Q: The target is gamma carboxymuconolactone decarboxylase: MVYLDKNEQFKKGLAVRTAVLDSDRVNKGIADADNDPFMAAFQQAATEWGWGMVWARPGLDRKIKSMLSVCLLAALDKPIELEHHIDGALRNGCTPEEIREVLLHVSVYAGMPAGLSAARVAKKYFDENKNHMVATPKER

The starting design is a 74-residue minibinder: MSPMAQAREAKYKILLPVRIRVALIIVESDDEGEVERAKRIQAEVEEELAEIQAENALELKELGFPVSDYDLRR

In silico complex, binder last:
Amino acid sequence: MVYLDKNEQFKKGLAVRTAVLDSDRVNKGIADADNDPFMAAFQQAATEWGWGMVWARPGLDRKIKSMLSVCLLAALDKPIELEHHIDGALRNGCTPEEIREVLLHVSVYAGMPAGLSAARVAKKYFDENKNHMVATPKER
Amino acid sequence: MSPMAQAREAKYKILLPVRIRVALIIVESDDEGEVERAKRIQAEVEEELAEIQAENALELKELGFPVSDYDLRR
């Protein structure tokens, strides 16, 4: 059973989404949603509305949009989505230092506990991804 | 998933660990030689990332989405 309507708006939204985020994770989530009528509605809306309509707008660079998303997801305490958008922010030109600065800003305006919780998500992501054995000549 | 999307993701995943490591070395290391080597590697990695980003932006433009000049020039 296929529950997603892969119309032209969906396809354009998916192209933007996979350009901004980890395309393997995105495509797996889309494939899973094709077999899940409850989640398919949310994936349809996110792909068309969030990605196809808002992320596709030219008024802010994708780097800036990524910083906004990291900031908001940190402040709202959404660690799963925060991790996905930390990865996305790196893909779109943010550095680990710039992500740290965004989360410091969160700490001041949304409270230090929110900022620290988000910082731990970012640190875990960096630790897990700086030591990838296949491609990483880390050690001296 | 398209062959171009697969190739782009694979290239990015090779760059990611190096990119994170050199960025952290530059900020945290007290060893000037290590920092200098990390900066050279960082410059190469950022150029390759900009290429990936430009390819992504061109694909979106070909699909009819407006893209910023920033996304196309990186």
């Amino acid at each position: 059973m296929v529950y997603l309507d892969k119309n032209e708006q969906f396809k354009k939204g998916l192209a933007v989404r996979t350009a901004v985020l980890d395309s393997d994770r995105v495509n797996k989530g889309i494939a899973d949603a094709d077999n899940d009528p409850f989640m398919a509605a949310f994936q349809q809306a996110a792909t068309e509305w969030g990605w196809g309509m808002v992320w596709a707008r030219p008024g802010l660079d994708r780097k800036i949009k990524s910083m906004l998303s990291v900031c908001l997801l940190a402040a709202l305490d959404k660690p799963i989505e925060l991790e996905h958008h930390i990865d996305g922010a790196l893909r779109n030109g943010c550095t680990p230092e710039e992500i740290r600065e965004v989360l410091l800003h969160v700490s001041v305006y949304a409270g230090m506990p929110a900022g620290l919780s988000a910082a731990r998500v970012a640190k875990k992501y960096f630790d897990e991804n700086k030591n990838h054995m296949v491609a990483t000549p880390k050690e001296r | 998933m398209s062959p171009m999307a697969q190739a782009r993701e694979a290239k990015y995943k090779i760059l990611l660990p190096v990119r994170i490591r050199v960025a952290l070395i530059i900020v945290e290391s007290d060893d000037e030689g290590e920092v200098e080597r990390a900066k050279r590697i960082q410059a190469e990695v950022e150029e390759e990332l900009a290429e990936i980003q430009a390819e992504n932006a061109l694909e979106l433009k070909e699909l009819g989405f407006p893209v910023s000049d920033y996304d196309l020039r990186r």

How does it sit?

A: Every structure and outcome here is a computed prediction, with no assay behind it. The binder's first helix runs from target Asp22 and Asp24 past Leu90 and Arg91 to Phe126 and Lys130. Its second helix meets target Arg91, Ala15 and Val16, and its tail reaches target Asp61 and Arg62. Each mutant is compared with the template, the best design so far.

Q: Binder Arg21 hydrogen-bonds to the backbone of target Lys130, while binder Val67 has no steady partner. Does R21A with V67T hurt binding?

A: Yes, it hurts predicted binding, and no reliable pose emerges. Losing the hydrogen bond may matter, but the two edits can't be separated.

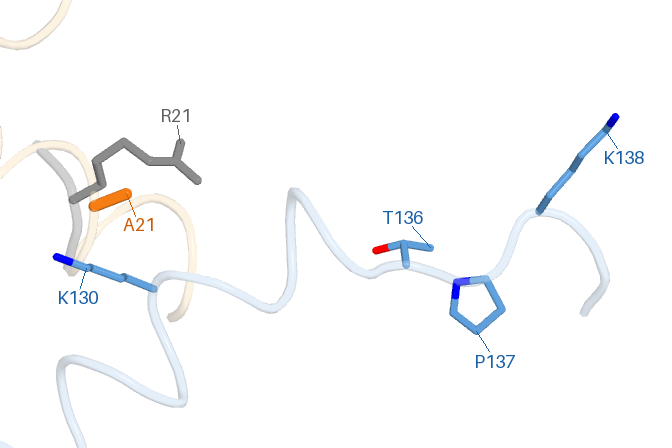
R21A near target Lys130 and Pro137, with the old side chain gray, the new one orange and target residues blue. Only one of the repeated predictions is pictured each time, with dashes for its possible hydrogen bonds; some don't hold up in repeat predictions, and the text doesn't count them.

Q: Glu34, in the binder's second helix, makes no lasting target contact. Following E34W, how does the mutant compare with the template?

A: It is predicted to bind worse, and its placement is uncertain. The contacts don't explain the loss.

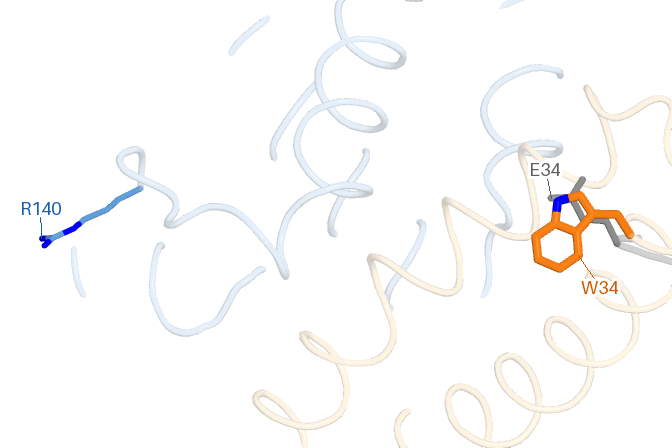
E34W near target Arg140.

Q: On the same helix, Leu49 rests against target Arg91. Is L49V an improvement or a regression?

A: Neither; it is modelled on par, so the template stays. Valine only grazes target Leu90 and Arg91, suggesting that close packing here contributes little.

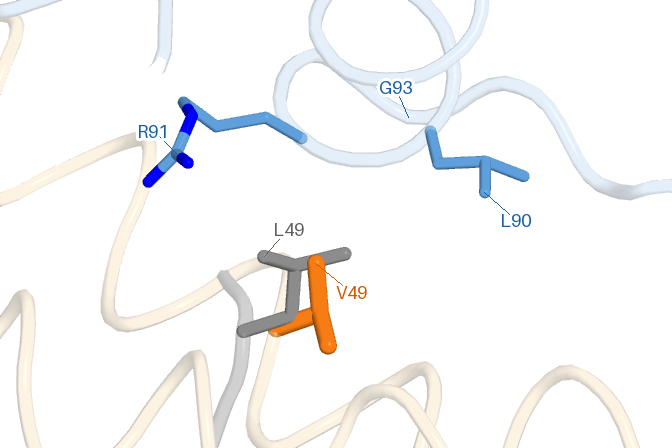
L49V beside target Leu90 and Arg91.

Q: Leu24, in the binder's first helix, just brushes target Lys130. Can you tell me whether L24F improves or worsens binding?

A: It improves predicted binding, and this mutant becomes the template. Phenylalanine lies against target Phe126 and Lys130, probably because its larger ring reaches nonpolar surface that leucine misses. Binder Leu16 also trades target Asn129 for Leu90 and Arg91.

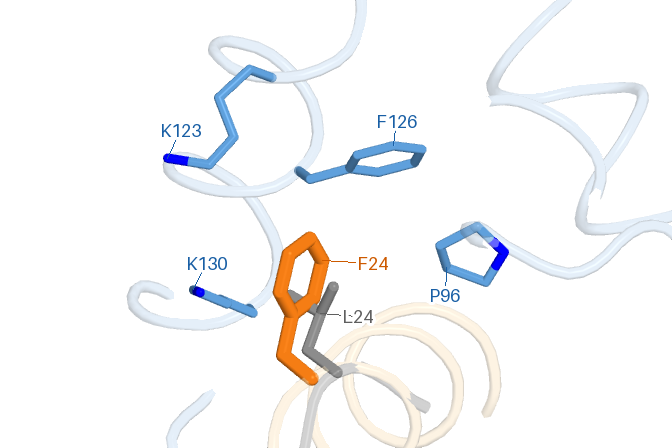
L24F beside target Phe126 and Lys130.

Q: Binder Ile20 nestles among target Leu90, Phe126, Asn129 and Lys130, and the tail's Phe65 touches target Lys12. Would I regret ordering I20D with F65L?

A: Probably; computed binding gets far worse, with no dependable pose. A charge in Ile20's largely nonpolar patch is a plausible cause, though this pair alone can't establish it.

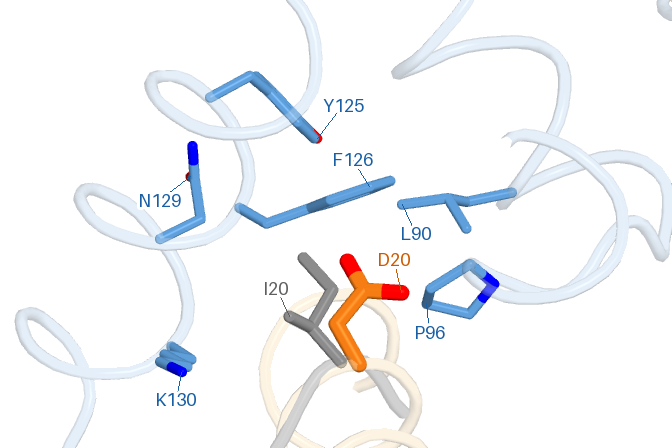
I20D laid onto the template's pose, among target Leu90, Phe126 and Lys130.

Q: Binder Pro17 skims target Asn129 and Lys130, and the tail's Asp69 has no steady partner. Tell me plainly whether P17V with D69N helps or harms.

A: It greatly harms predicted binding, leaving the pose unresolved. Such light contacts don't account for that, and either edit could be responsible.

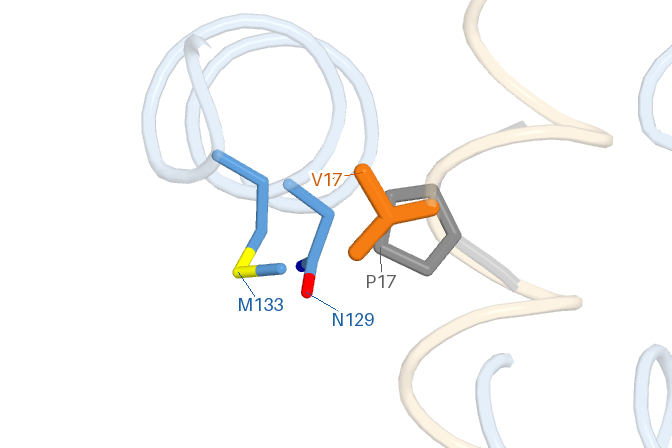
P17V near target Asn129 and Met133.

Q: Binder Phe24 lies against target Phe126 and Lys130. Does F24D hurt binding?

A: Yes, modelled binding is far worse, and the mutant can't be placed with confidence. Aspartate could in principle pair with lysine, but this spot seems to need nonpolar bulk.

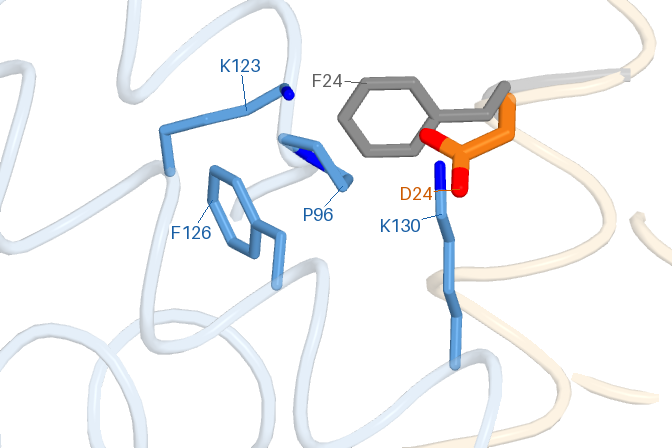
F24D laid onto the template's pose, near target Phe126 and Lys130.

Q: I20D alone replaces the binder isoleucine that meets target Leu90, Phe126, Asn129 and Lys130. How does it compare with the template?

A: It is expected to bind far worse, again without a trustworthy pose. This edit is therefore damaging even without F65L. Burying a carboxylate likely strips away its water while sacrificing isoleucine's packing.

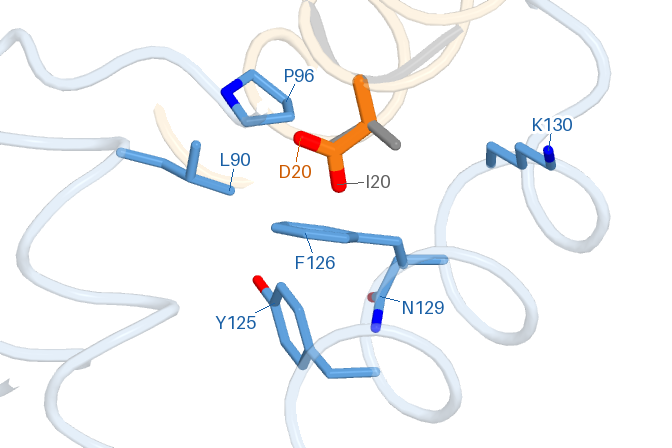
I20D overlaid on the template's pose, with target Leu90, Phe126 and Asn129.

Q: Binder Ile20 and Phe24 both touch target Phe126 and Lys130. Is I20V with F24V an improvement or a regression?

A: A predicted regression, with an uncertain pose. Both valines are nonpolar but smaller than what they replace, so reach probably matters at one or both positions.

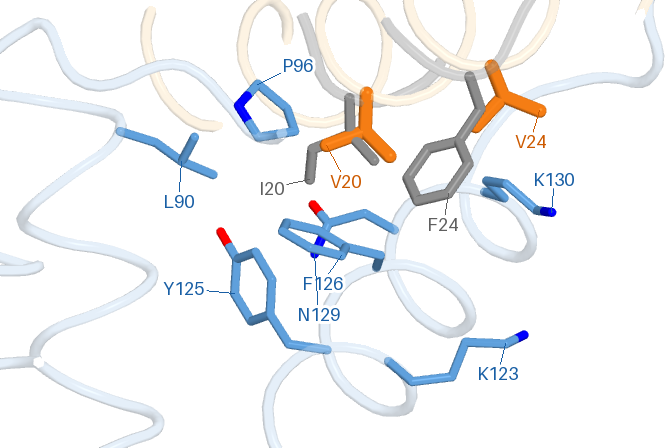
I20V and F24V near target Leu90, Phe126 and Lys130.

Q: In the binder's tail, Phe65 leans on target Lys12. Does F65I improve or worsen binding?

A: It improves computed binding and joins L24F in the template. Isoleucine touches both target Lys12 and Val16. The pose shifts, bringing binder Leu60 against target Ala19, while binder Asp71 meets target Arg62 and hydrogen-bonds to its backbone. The more compact side chain may let the tail settle closer.

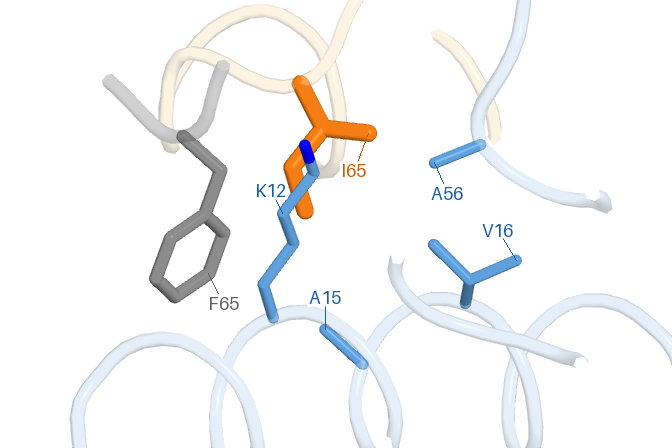
F65I near target Lys12, Val16 and Ala56, with the old binder laid onto the new pose.

Q: Binder Pro17 now rests on target Lys130, and Leu63, in the binder's second helix, grazes target Ala15. Is P17I with L63V something I'd regret ordering?

A: Probably; predicted binding gets far worse. Binder Ile17 meets target His132 and Val134, while binder Val63 has no lasting contact. Replacing proline may reshape the first helix, but neither edit appears alone, and the contacts don't explain so large a drop.

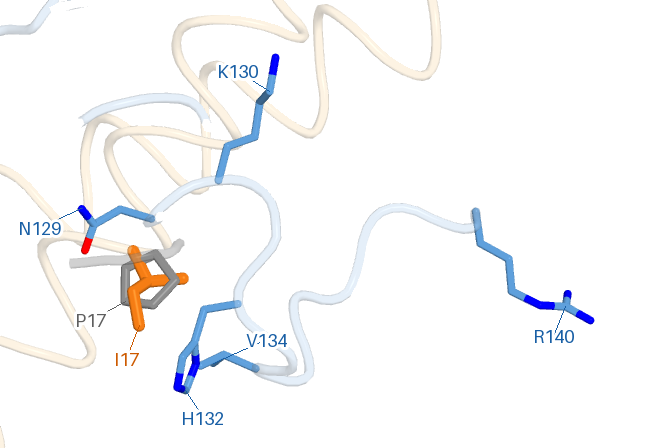
P17I near target Lys130, His132 and Val134.

Q: Binder Lys13 forms salt bridges with target Asp22 and Asp24, and binder Ile65 touches target Lys12 and Val16. Plainly, does K13Y with I65F help or harm?

A: It harms modelled binding severely, and no clear pose remains. Neutral tyrosine can't keep the salt bridges, and I65F reverses an earlier gain, so both may contribute.

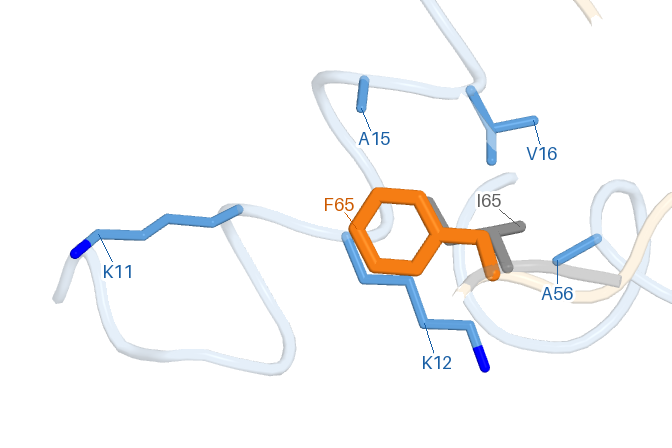
I65F near target Lys12, Val16 and Ala56.

Q: Glu9, in the binder's first helix, pairs with target Arg91 and hydrogen-bonds to target Ser23, but lies close to the target's like-charged Asp22 and Asp24. Does E9M hurt?

A: Yes, binding is predicted to be far worse. Methionine merely brushes target Ser23. The salt bridge and hydrogen bonds apparently outweigh any repulsion from the aspartates.

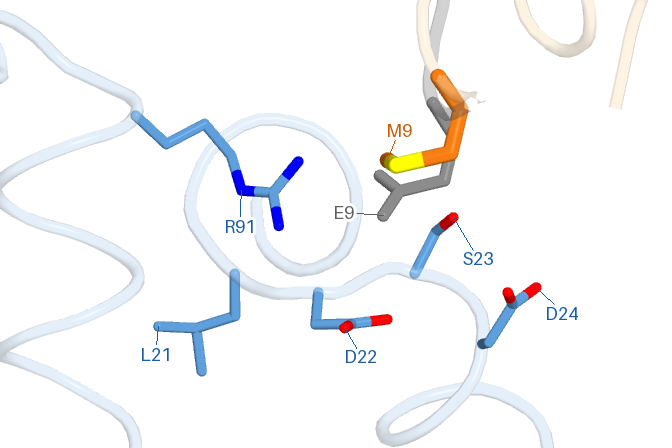
E9M among target Asp22, Ser23, Asp24 and Arg91.

Q: The tail's Val67 only skims target Pro58. Following V67F, how does the binder compare with the template?

A: It is expected to bind comparably, so the edit isn't kept. The ring reaches target Val16, Val20, Trp55 and Arg62. Losses elsewhere may offset that, including binder Leu60's contact with target Ala19 and binder Asp71's hydrogen bond to target Arg62.

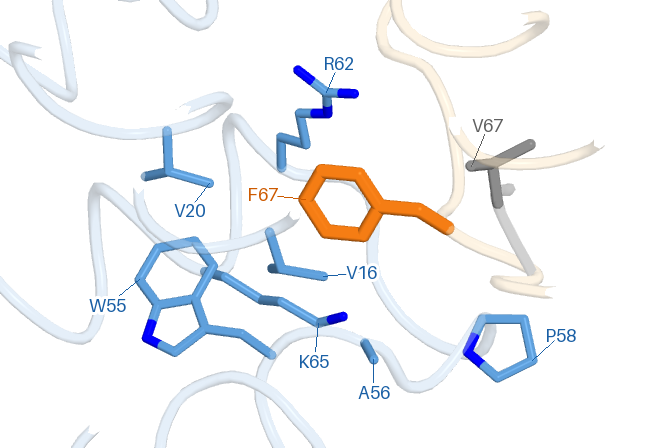
V67F among target Val16, Val20, Trp55 and Arg62.

Q: Tyr12, in the binder's first helix, lies against target Arg91, and the tail's Tyr70 against target Asp61. Is Y12T with Y70A an improvement or a regression?

A: A predicted improvement, and both edits enter the template. The smaller side chains keep the same partners, while binder Leu16 regains target Arg91 and binder Ile20 loses target Asn129. Removing the rings may ease crowding, though neither edit can be credited separately.

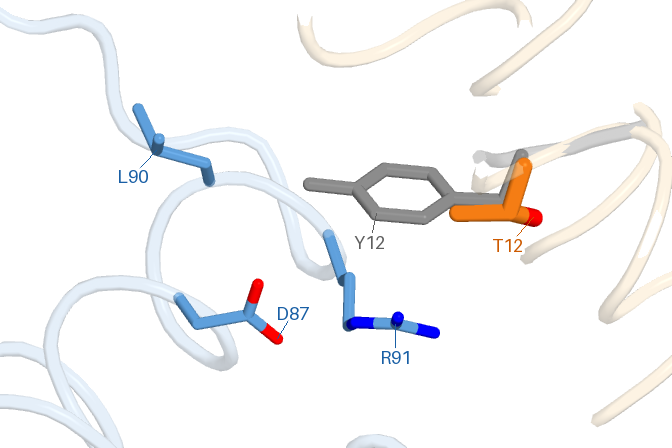
Y12T beside target Asp87, Leu90 and Arg91.

Q: Arg37, in the binder's second helix, has no regular target partner. Can you tell me whether R37E improves or worsens binding?

A: Neither; it looks neutral in the predictions, and the template stands. Glutamate finds no steady partner either, which probably explains why the charge reversal is tolerated.

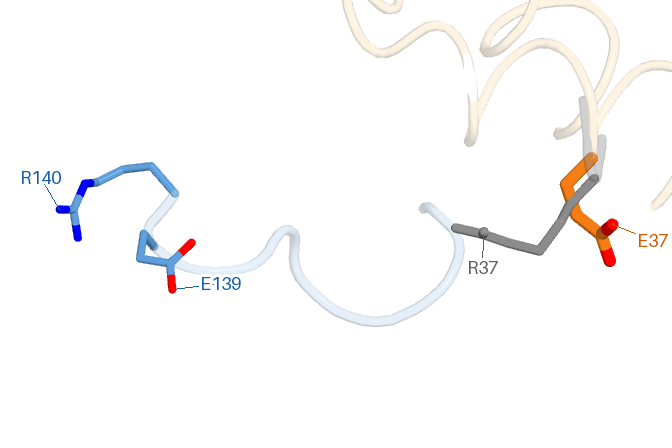
R37E near target Glu139 and Arg140.

Q: Further along that helix, Asn56 lightly touches target Ala19 and Arg62. Would I regret ordering N56M?

A: Not really; computed binding is essentially unchanged, and the edit isn't carried forward. Methionine settles on target Ala19, but binder Met1 leaves target Ser23 and binder Gln53 leaves target Asn92, perhaps cancelling the gain.

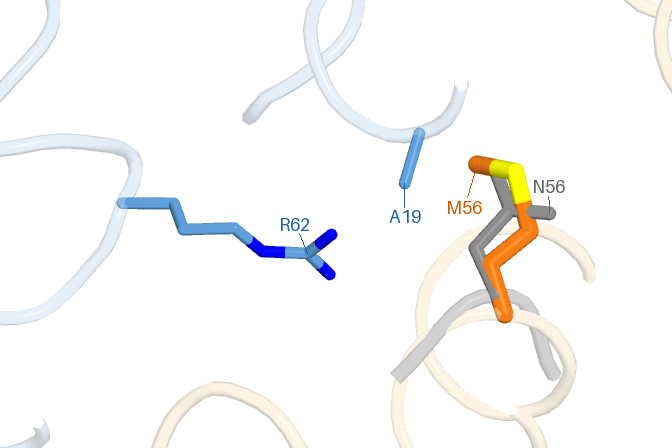
N56M beside target Ala19 and Arg62.

Q: Binder Ala57 grazes target Arg62, while binder Leu60 covers target Ala15, Val16 and Ala19. Tell me plainly whether A57G with L60R helps or harms.

A: It harms predicted binding badly. Glycine makes no steady contact. The new arginine keeps target Val16 but loses both alanines and presses against target Arg62. Charge repulsion and a helix loosened by glycine are both plausible causes.

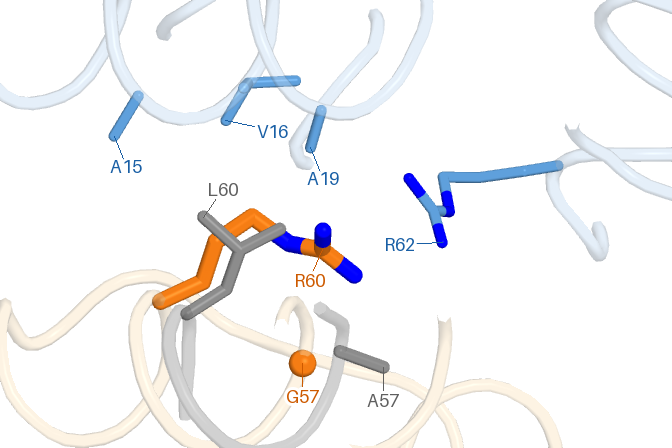
L60R and A57G near target Ala15, Val16, Ala19 and Arg62.

Q: Binder Pro17 now brushes target Asn129, Lys130, His132 and Met133, and binder Ala23 sits on target Pro96. Does P17D with A23L hurt binding?

A: Yes, modelled binding is far worse. Aspartate meets target His132 and Met133, and leucine stays on target Pro96. However, binder Ile20 loses target Leu90 and binder Gln53 loses target Arg91. Either the added bulk or the missing proline might displace the helices.

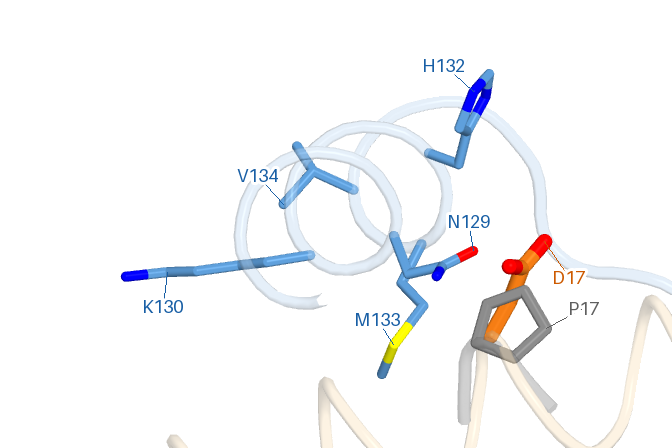
P17D near target Lys130, His132 and Met133.

Q: Which design comes out best overall?

A: The one carrying Y12T, L24F, F65I and Y70A: MSPMAQAREAKTKILLPVRIRVAFIIVESDDEGEVERAKRIQAEVEEELAEIQAENALELKELGIPVSDADLRR

It is predicted to bind far better than the starting design, with a confidently modelled interface.

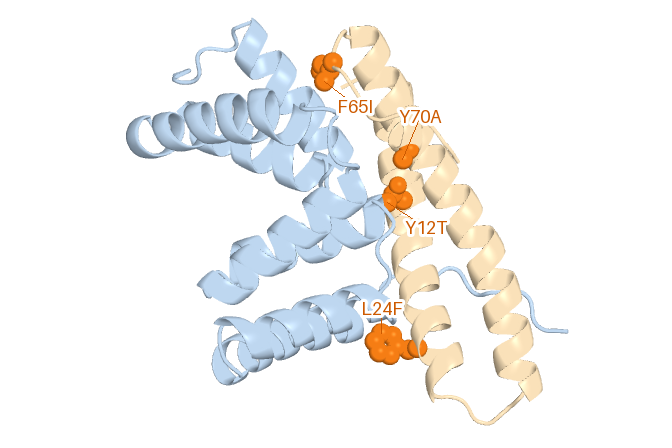
The final complex, with the target pale blue, the binder pale orange and the side chains that differ from the start as orange spheres.

Q: What does this target want from a binder?

A: The predictions favor two nonpolar anchors. In one, binder Ile20 and Phe24 cover the patch around target Leu90 and Phe126. In the other, binder Leu60 and a compact Ile65 gather around target Val16. They also favor complementary charges, with binder Glu9 facing target Arg91 and, less certainly, binder Lys13 facing target Asp22 and Asp24. Small side chains at binder positions 12 and 70 do better than tyrosines, at least as a pair.

They argue against aspartate at binder position 20 or 24, shrinking both to valine, or giving up Glu9's polar contacts. Arginine at binder position 60 and replacements for binder Pro17 also look risky, although those edits only appear alongside others.